Engineer: The target is a thioredoxin family protein from a Margulisiibacteriota bacterium.

Target sequence: MIKIEVVGTESEEQQDMLRNVHHAIHELKLEAEVDEITDVNEIADRFGMVVTPAIFVNGKLKCQGHIIDVEKIKECLKEVK

Starting minibinder: NNHLLGLTGAEEAAIRALAREYFRELIREGGLKLEKDEDTMFERHYPLYKAYIIRQLEREAAQQ

Here is the predicted structure of the unmutated complex.
Amino acid sequence: MIKIEVVGTESEEQQDMLRNVHHAIHELKLEAEVDEITDVNEIADRFGMVVTPAIFVNGKLKCQGHIIDVEKIKECLKEVK
Amino acid sequence: NNHLLGLTGAEEAAIRALAREYFRELIREGGLKLEKDEDTMFERHYPLYKAYIIRQLEREAAQQ
Repeated sequence: MIKIEVVGTESEEQQDMLRNVHHAIHELKLEAEVDEITDVNEIADRFGMVVTPAIFVNGKLKCQGHIIDVEKIKECLKEVK
Repeated sequence: NNHLLGLTGAEEAAIRALAREYFRELIREGGLKLEKDEDTMFERHYPLYKAYIIRQLEREAAQQ
């Protein structure tokens, strides 16, 4: 099971990224756990100094600082295998 | 203003300056493309970087 963490404080960019992640999972028909991490203390403890919006897949940072589209996310998810 | 939770205004200013330095270094070294301008993105991230820096300082103090 793939674990995807969408990391960032509340923003339109964060919500767009989360939506793109769900679309990519649905299109690939993957079994994945998606968690949104928005609490600054939790982010600091678990991820350190990241630039949001950020995506971690199975603990590996795949994108930070900007939104990526559904197709790019799908590429990232295929690389995990 | 910034003395809530044990910080003086001078300490807050020092932490903010350090956080901005770290933020700029992250962008430069990573070649990051930001969703918005640097100042907007920094202000969004400062609470996170402040929390991180304070935790580092607390860990260092505990080693003494």

Analyst: All structures and binding outcomes here are predicted, not measured.

Engineer: Is the L32V/H45N variant worth pursuing for binding?

Analyst: Yes, it is predicted to bind better and becomes the baseline. Binder loop residue Val32 still packs against target Val51 and Gln64, while Asn45 in helix 2 keeps histidine's hydrogen bonds to target Thr52. That helix gains contacts with target Val40 and Ala44, perhaps because smaller side chains let it settle closer.

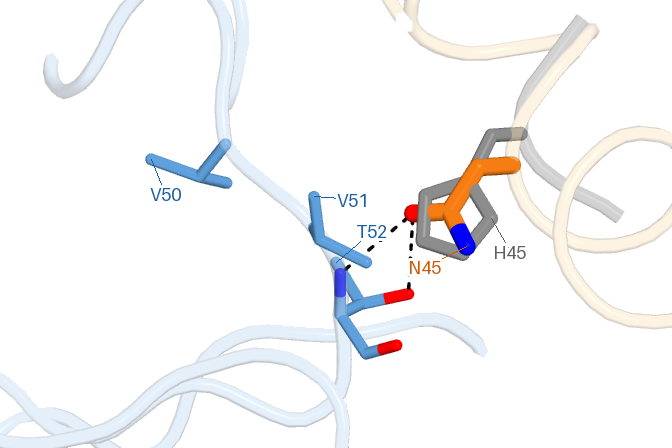
H45N beside target Val50, Val51 and Thr52, with the old side chain gray, the new orange and target residues blue. These views use one predicted model apiece and draw its polar contacts as dashes; the discussion ignores those that don't recur across predictions.

Engineer: Is F23I/E35K/R44L worse at binding than the baseline?

Analyst: Yes, far worse in the prediction. In the baseline, Phe23 in helix 1 meets target Val51, loop residue Glu35 hydrogen-bonds to target Gly65 and Ile67, and Arg44 in helix 2 pairs with target Glu13. The variant cannot be placed reliably, so its contacts are unknown.

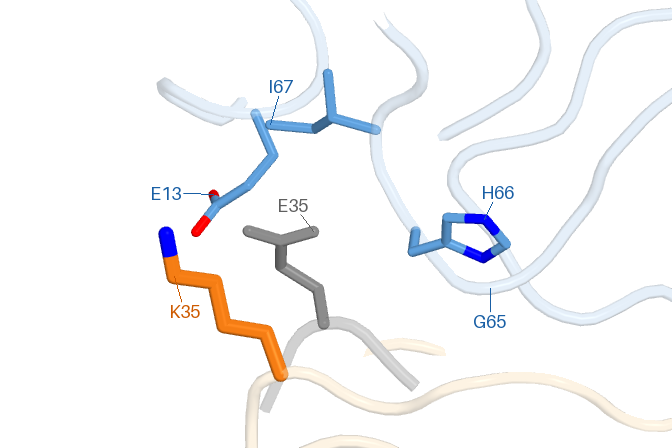
E35K near target Glu13 and Gly65 to Ile67, with the variant overlaid on the baseline pose.

Engineer: Is L34Q/R44F/L48S expected to bind less well than the baseline?

Analyst: Yes, it is predicted to bind more weakly. In helix 2, Ser48 keeps target Ile43 but loses Val40 and Ala44, and Phe44 touches target Glu13 without a salt bridge. Binder position 34 has little contact either way, but its loop loses hydrogen bonds to target Gly65, His66 and Ile67.

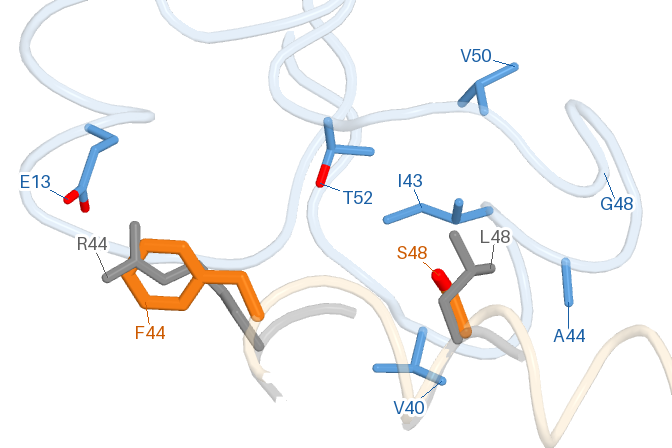
L48S and R44F with target Glu13, Val40, Ile43 and Ala44.

Engineer: True or false: Y49F/R55L changes binding very little.

Analyst: True, as modelled. In helix 2, Phe49 stays against target Met49 but lacks the hydroxyl that bonds to target Val50's backbone. Leu55 touches target Asp45 without arginine's salt bridge. Neither polar link seems essential.

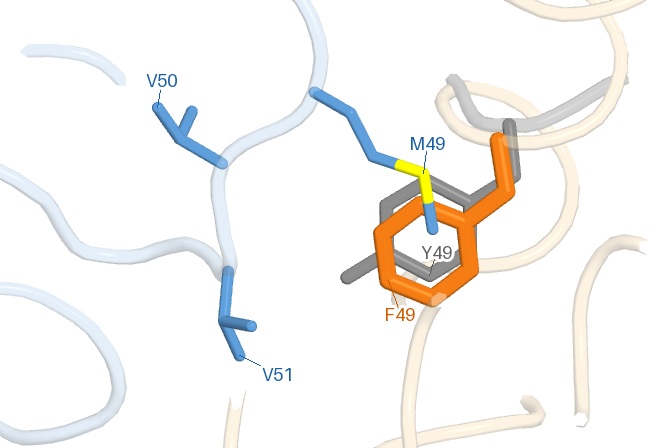
Y49F beside target Met49 and Val50.

Engineer: Is V32T/R55Y better, worse or the same?

Analyst: Predicted binding is worse. The binder's more polar Thr32 keeps target Gln64 but loses hydrophobic Val51, while Tyr55 trades the salt bridge with target Asp45 for a hydrogen bond. Since that bridge appears dispensable, the lost packing may matter more.

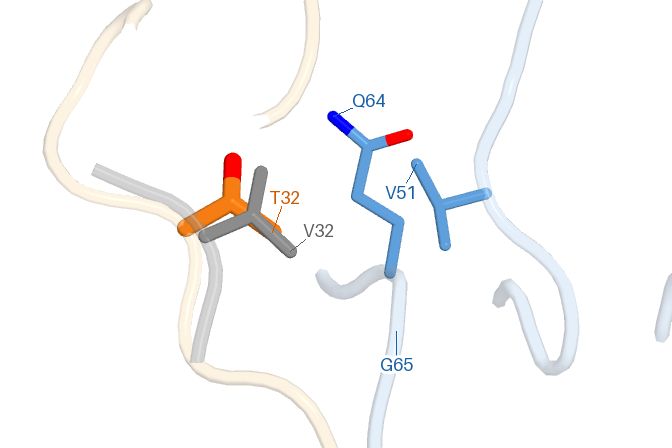
V32T beside target Val51 and Gln64.

Engineer: Is L26M/R44A worth pursuing?

Analyst: Not for binding, which is predicted to be unchanged. Met26 in helix 1 retains target Met49 but gives up Val50 and Val51. Binder Ala44 cannot pair with target Glu13, suggesting that this salt bridge is also expendable.

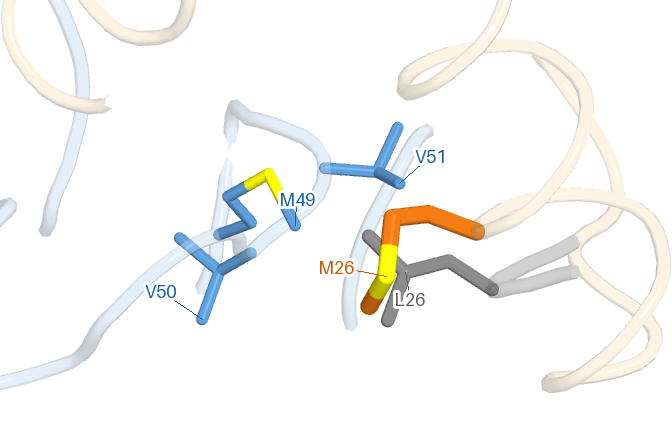
L26M beside target Met49, Val50 and Val51.

Engineer: Is E35K/N45H/R55K worse than the baseline?

Analyst: Yes, it is computed to bind worse. Binder Lys35 pairs with target Glu13 and bonds to His66, abandoning Gly65 and Ile67, while binder Lys33 and Lys36 lose their polar links. His45 and Lys55 preserve the bonds to target Thr52 and Asp45, so the loop's charge reversal is the likelier cause.

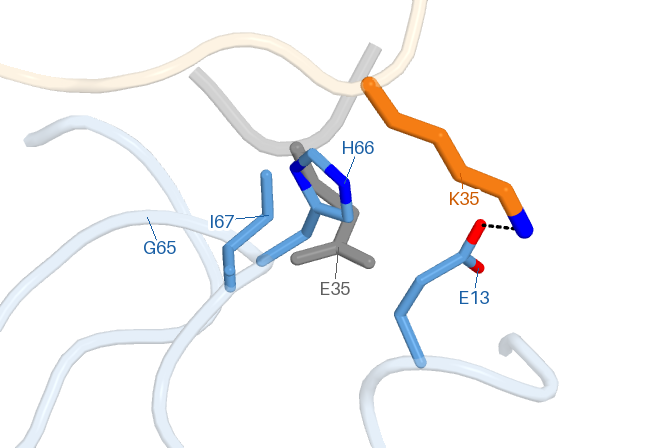
E35K with target Glu13 and Gly65 to Ile67.

Engineer: Would V32Y/E35N/M41N be expected to bind less well?

Analyst: Yes, it is predicted to bind much more weakly. The binder's bulky Tyr32 hydrogen-bonds to target Gln64 but leaves Val51, and Asn35 touches target His66 without bonding to Gly65 or Ile67. Position 41 in helix 2 remains marginal. The loop apparently loses two footholds together.

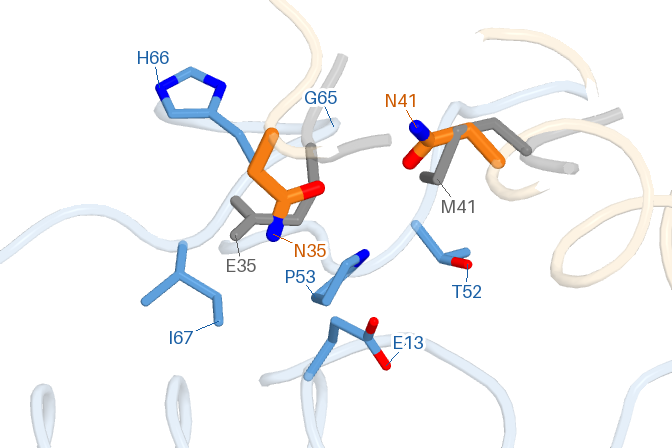
E35N and M41N near target Thr52 and Gly65 to Ile67.

Engineer: True or false: V32I/E35S/N45H makes little difference.

Analyst: False; predicted binding deteriorates. Binder Ile32 and His45 keep their predecessors' contacts, but the short Ser35 loses target Gly65, His66 and Ile67. That may explain the decline, although restoring histidine could contribute.

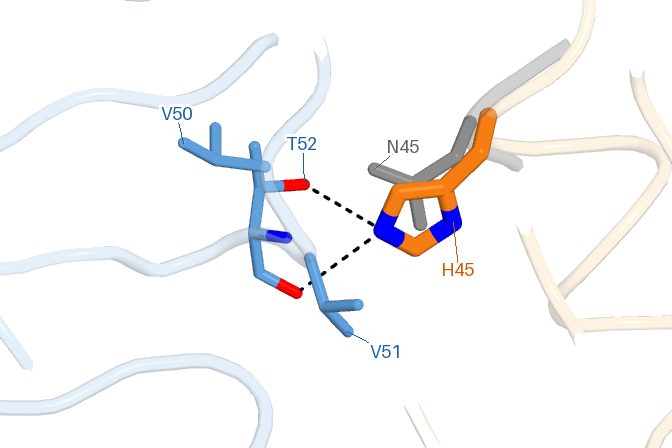
N45H beside target Val51 and Thr52.

Engineer: Is Y49F/R55G better, worse or the same?

Analyst: The same, by prediction. Binder Phe49 again loses the hydrogen bond to target Val50, and Gly55, having no side chain, leaves target Asp45 altogether. Arginine seems to add little here.

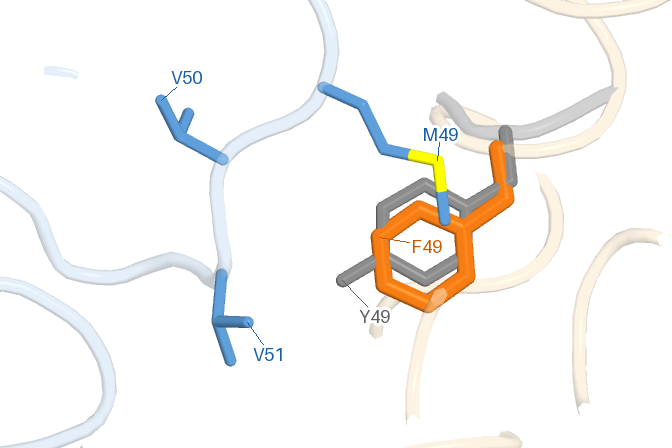
Y49F with target Met49, Val50 and Val51.

Engineer: Is F23E/K36P/L48A worth pursuing?

Analyst: No, modelled binding is worse. Binder Glu23 puts a charge where phenylalanine covered target Val51, and Ala48 retains target Val40 but not Ile43 or Ala44. Pro36 removes the loop's salt bridge to target Glu13, and neighbouring binder Glu35 loses its hydrogen bonds, possibly because proline constrains the backbone.

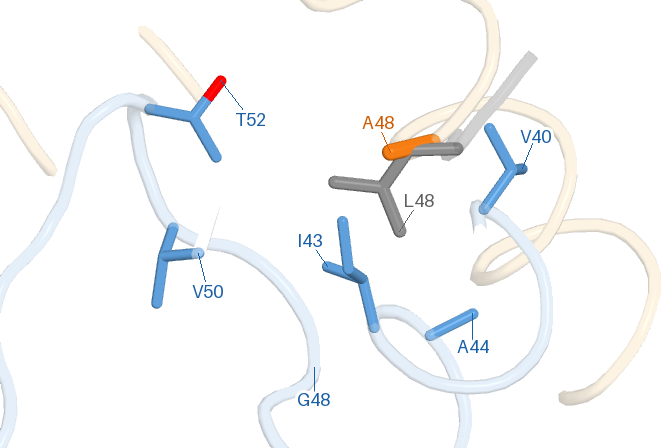
L48A beside target Val40, Ile43 and Ala44.

Engineer: Is Y22L/L48I/Y52W worse than the baseline?

Analyst: No, it is predicted to bind better, and all three substitutions carry forward. Leu22 in helix 1 still meets target Met49, and Ile48 keeps target Val40, Ile43 and Ala44. Trp52 in helix 2 covers target Gly48 and Met49 but loses Ala44. Binder Met41 and Pro47 gain packing, so the hydrophobic surfaces may fit better, though no substitution can take sole credit.

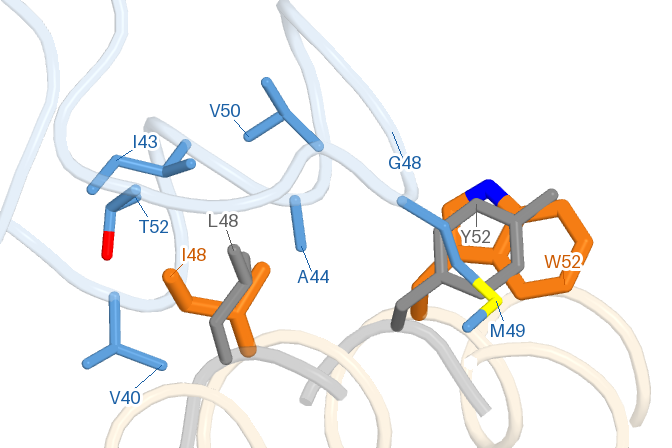
L48I and Y52W with target Val40, Ile43, Ala44, Gly48 and Met49.

Engineer: Is I27V/E35S/Y49F expected to bind less well than the baseline?

Analyst: Yes, it is predicted to bind more weakly. Position 27 in helix 1 only grazes target Val51 either way, and Phe49's lost bond to target Val50 is tolerated in earlier variants. Suspicion falls on binder Ser35, which keeps the backbone bond to target Gly65 and adds a hydrogen bond to Glu13, but loses Ile67.

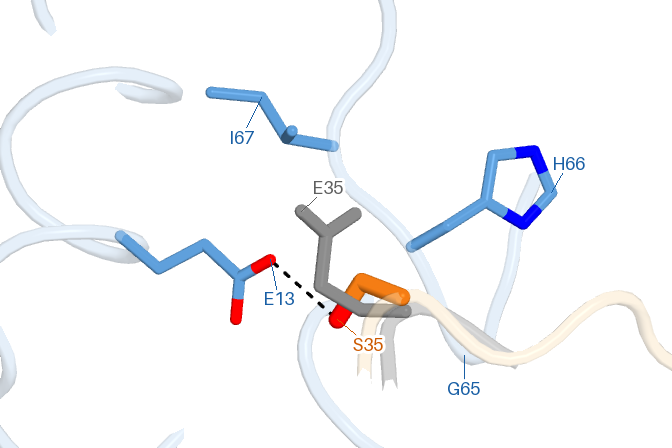
E35S with target Glu13 and Gly65 to Ile67.

Engineer: True or false: A19I/P47L/R55Y changes binding very little.

Analyst: False; computed binding deteriorates. Ile19 in helix 1 makes no lasting contact, Leu47 in helix 2 meets target Val40 as proline does, and Tyr55 shifts from target Asp45 to Asn41. Binder Met41 loses target Gly65. These contacts single out no cause.

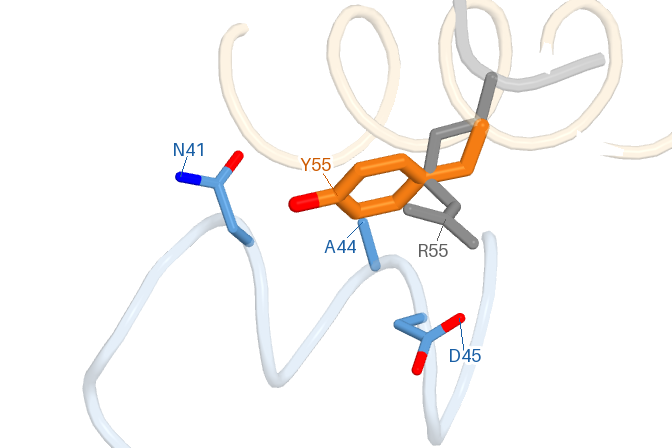
R55Y beside target Asn41, Ala44 and Asp45.

Engineer: Is G30E/Y49H/R55I better, worse or the same?

Analyst: Better in the prediction, making it the baseline. Binder His49 preserves tyrosine's contact with target Met49 and its bond to Val50's backbone. Ile55 exchanges the salt bridge for packing against target Ala44 as well as Asp45. Glu30, like glycine, makes no stable contact but might steady helix 1. Their contributions cannot be separated.

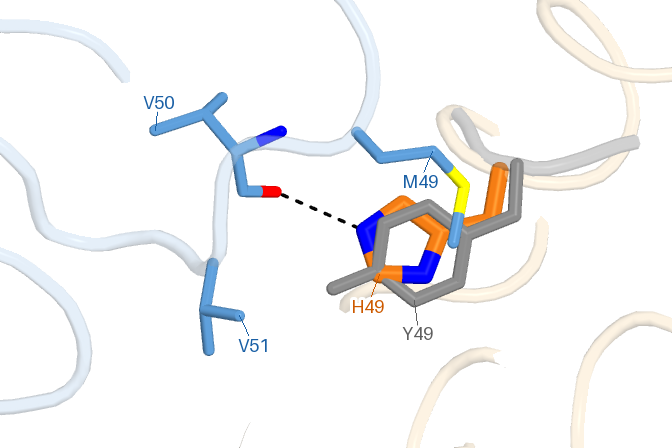
Y49H beside target Met49 and Val50.

Engineer: Is I27V/R44Q/H49Y worth pursuing?

Analyst: No, it is predicted to bind worse. Binder Val27 is peripheral, Tyr49 matches histidine's contacts, and Gln44 loses the salt bridge to target Glu13. Alanine loses that bridge without penalty in an earlier variant, so the contacts leave this result unexplained.

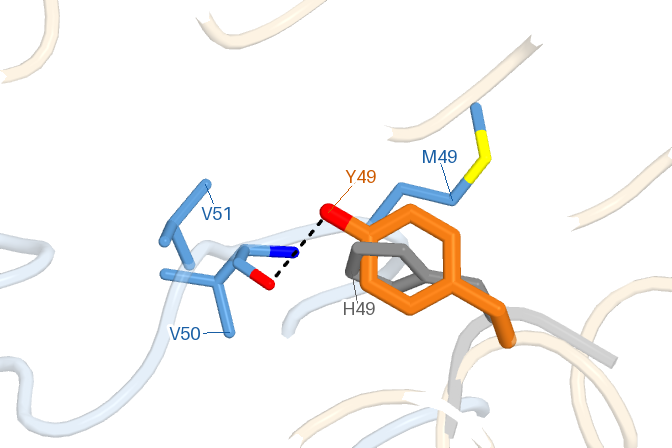
H49Y beside target Met49 and Val50.

Engineer: Is E35I/K36L/R44N worse than the baseline?

Analyst: Yes, modelled binding is worse. Binder Ile35 keeps the backbone bond to target Gly65, but its nonpolar side chain cannot hydrogen-bond to Ile67. Leu36 and Asn44 remove both salt bridges to target Glu13, which may cost more than losing one.

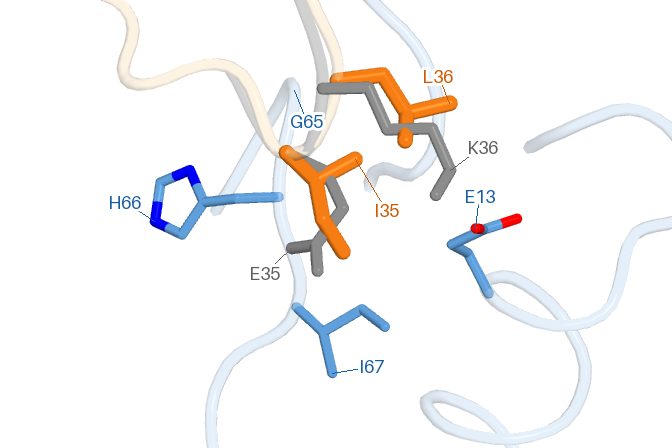
E35I and K36L with target Glu13 and Gly65 to Ile67.

Engineer: Which design is best overall?

Analyst: The one carrying Y22L, G30E, L32V, H45N, L48I, Y49H, Y52W and R55I. It is predicted to bind far better than the start, with a confidently modelled interface.

Final sequence: NNHLLGLTGAEEAAIRALARELFRELIREEGVKLEKDEDTMFERNYPIHKAWIIIQLEREAAQQ

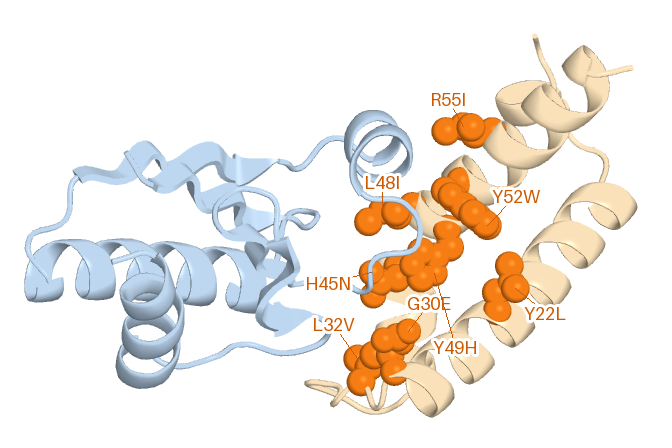
The final complex, with the target pale blue, the binder pale orange and side chains that differ from the start as orange spheres.

Engineer: What does this target want from a binder?

Analyst: The predictions favor hydrophobic cover for target Met49 and Val51, supplied by binder Leu22, Phe23, Leu26, Val32 and Trp52, with a substantial aliphatic residue such as Ile48 against target Val40, Ile43 and Ala44.

They also favor hydrogen bonds to exposed target backbone: binder Asn45 to target Thr52, His49 to target Val50, and especially Glu35 along target Gly65 to Ile67. Every variant replacing Glu35 fares worse, though always alongside other substitutions. Keeping a positive partner for target Glu13, particularly binder Lys36, looks prudent. Binder position 55 needs no charge and accommodates isoleucine.

With the caution that the substitutions come in groups, the predictions argue against small residues at binder position 48, threonine or tyrosine at 32, a charge at 23, proline at 36 and tyrosine at 55.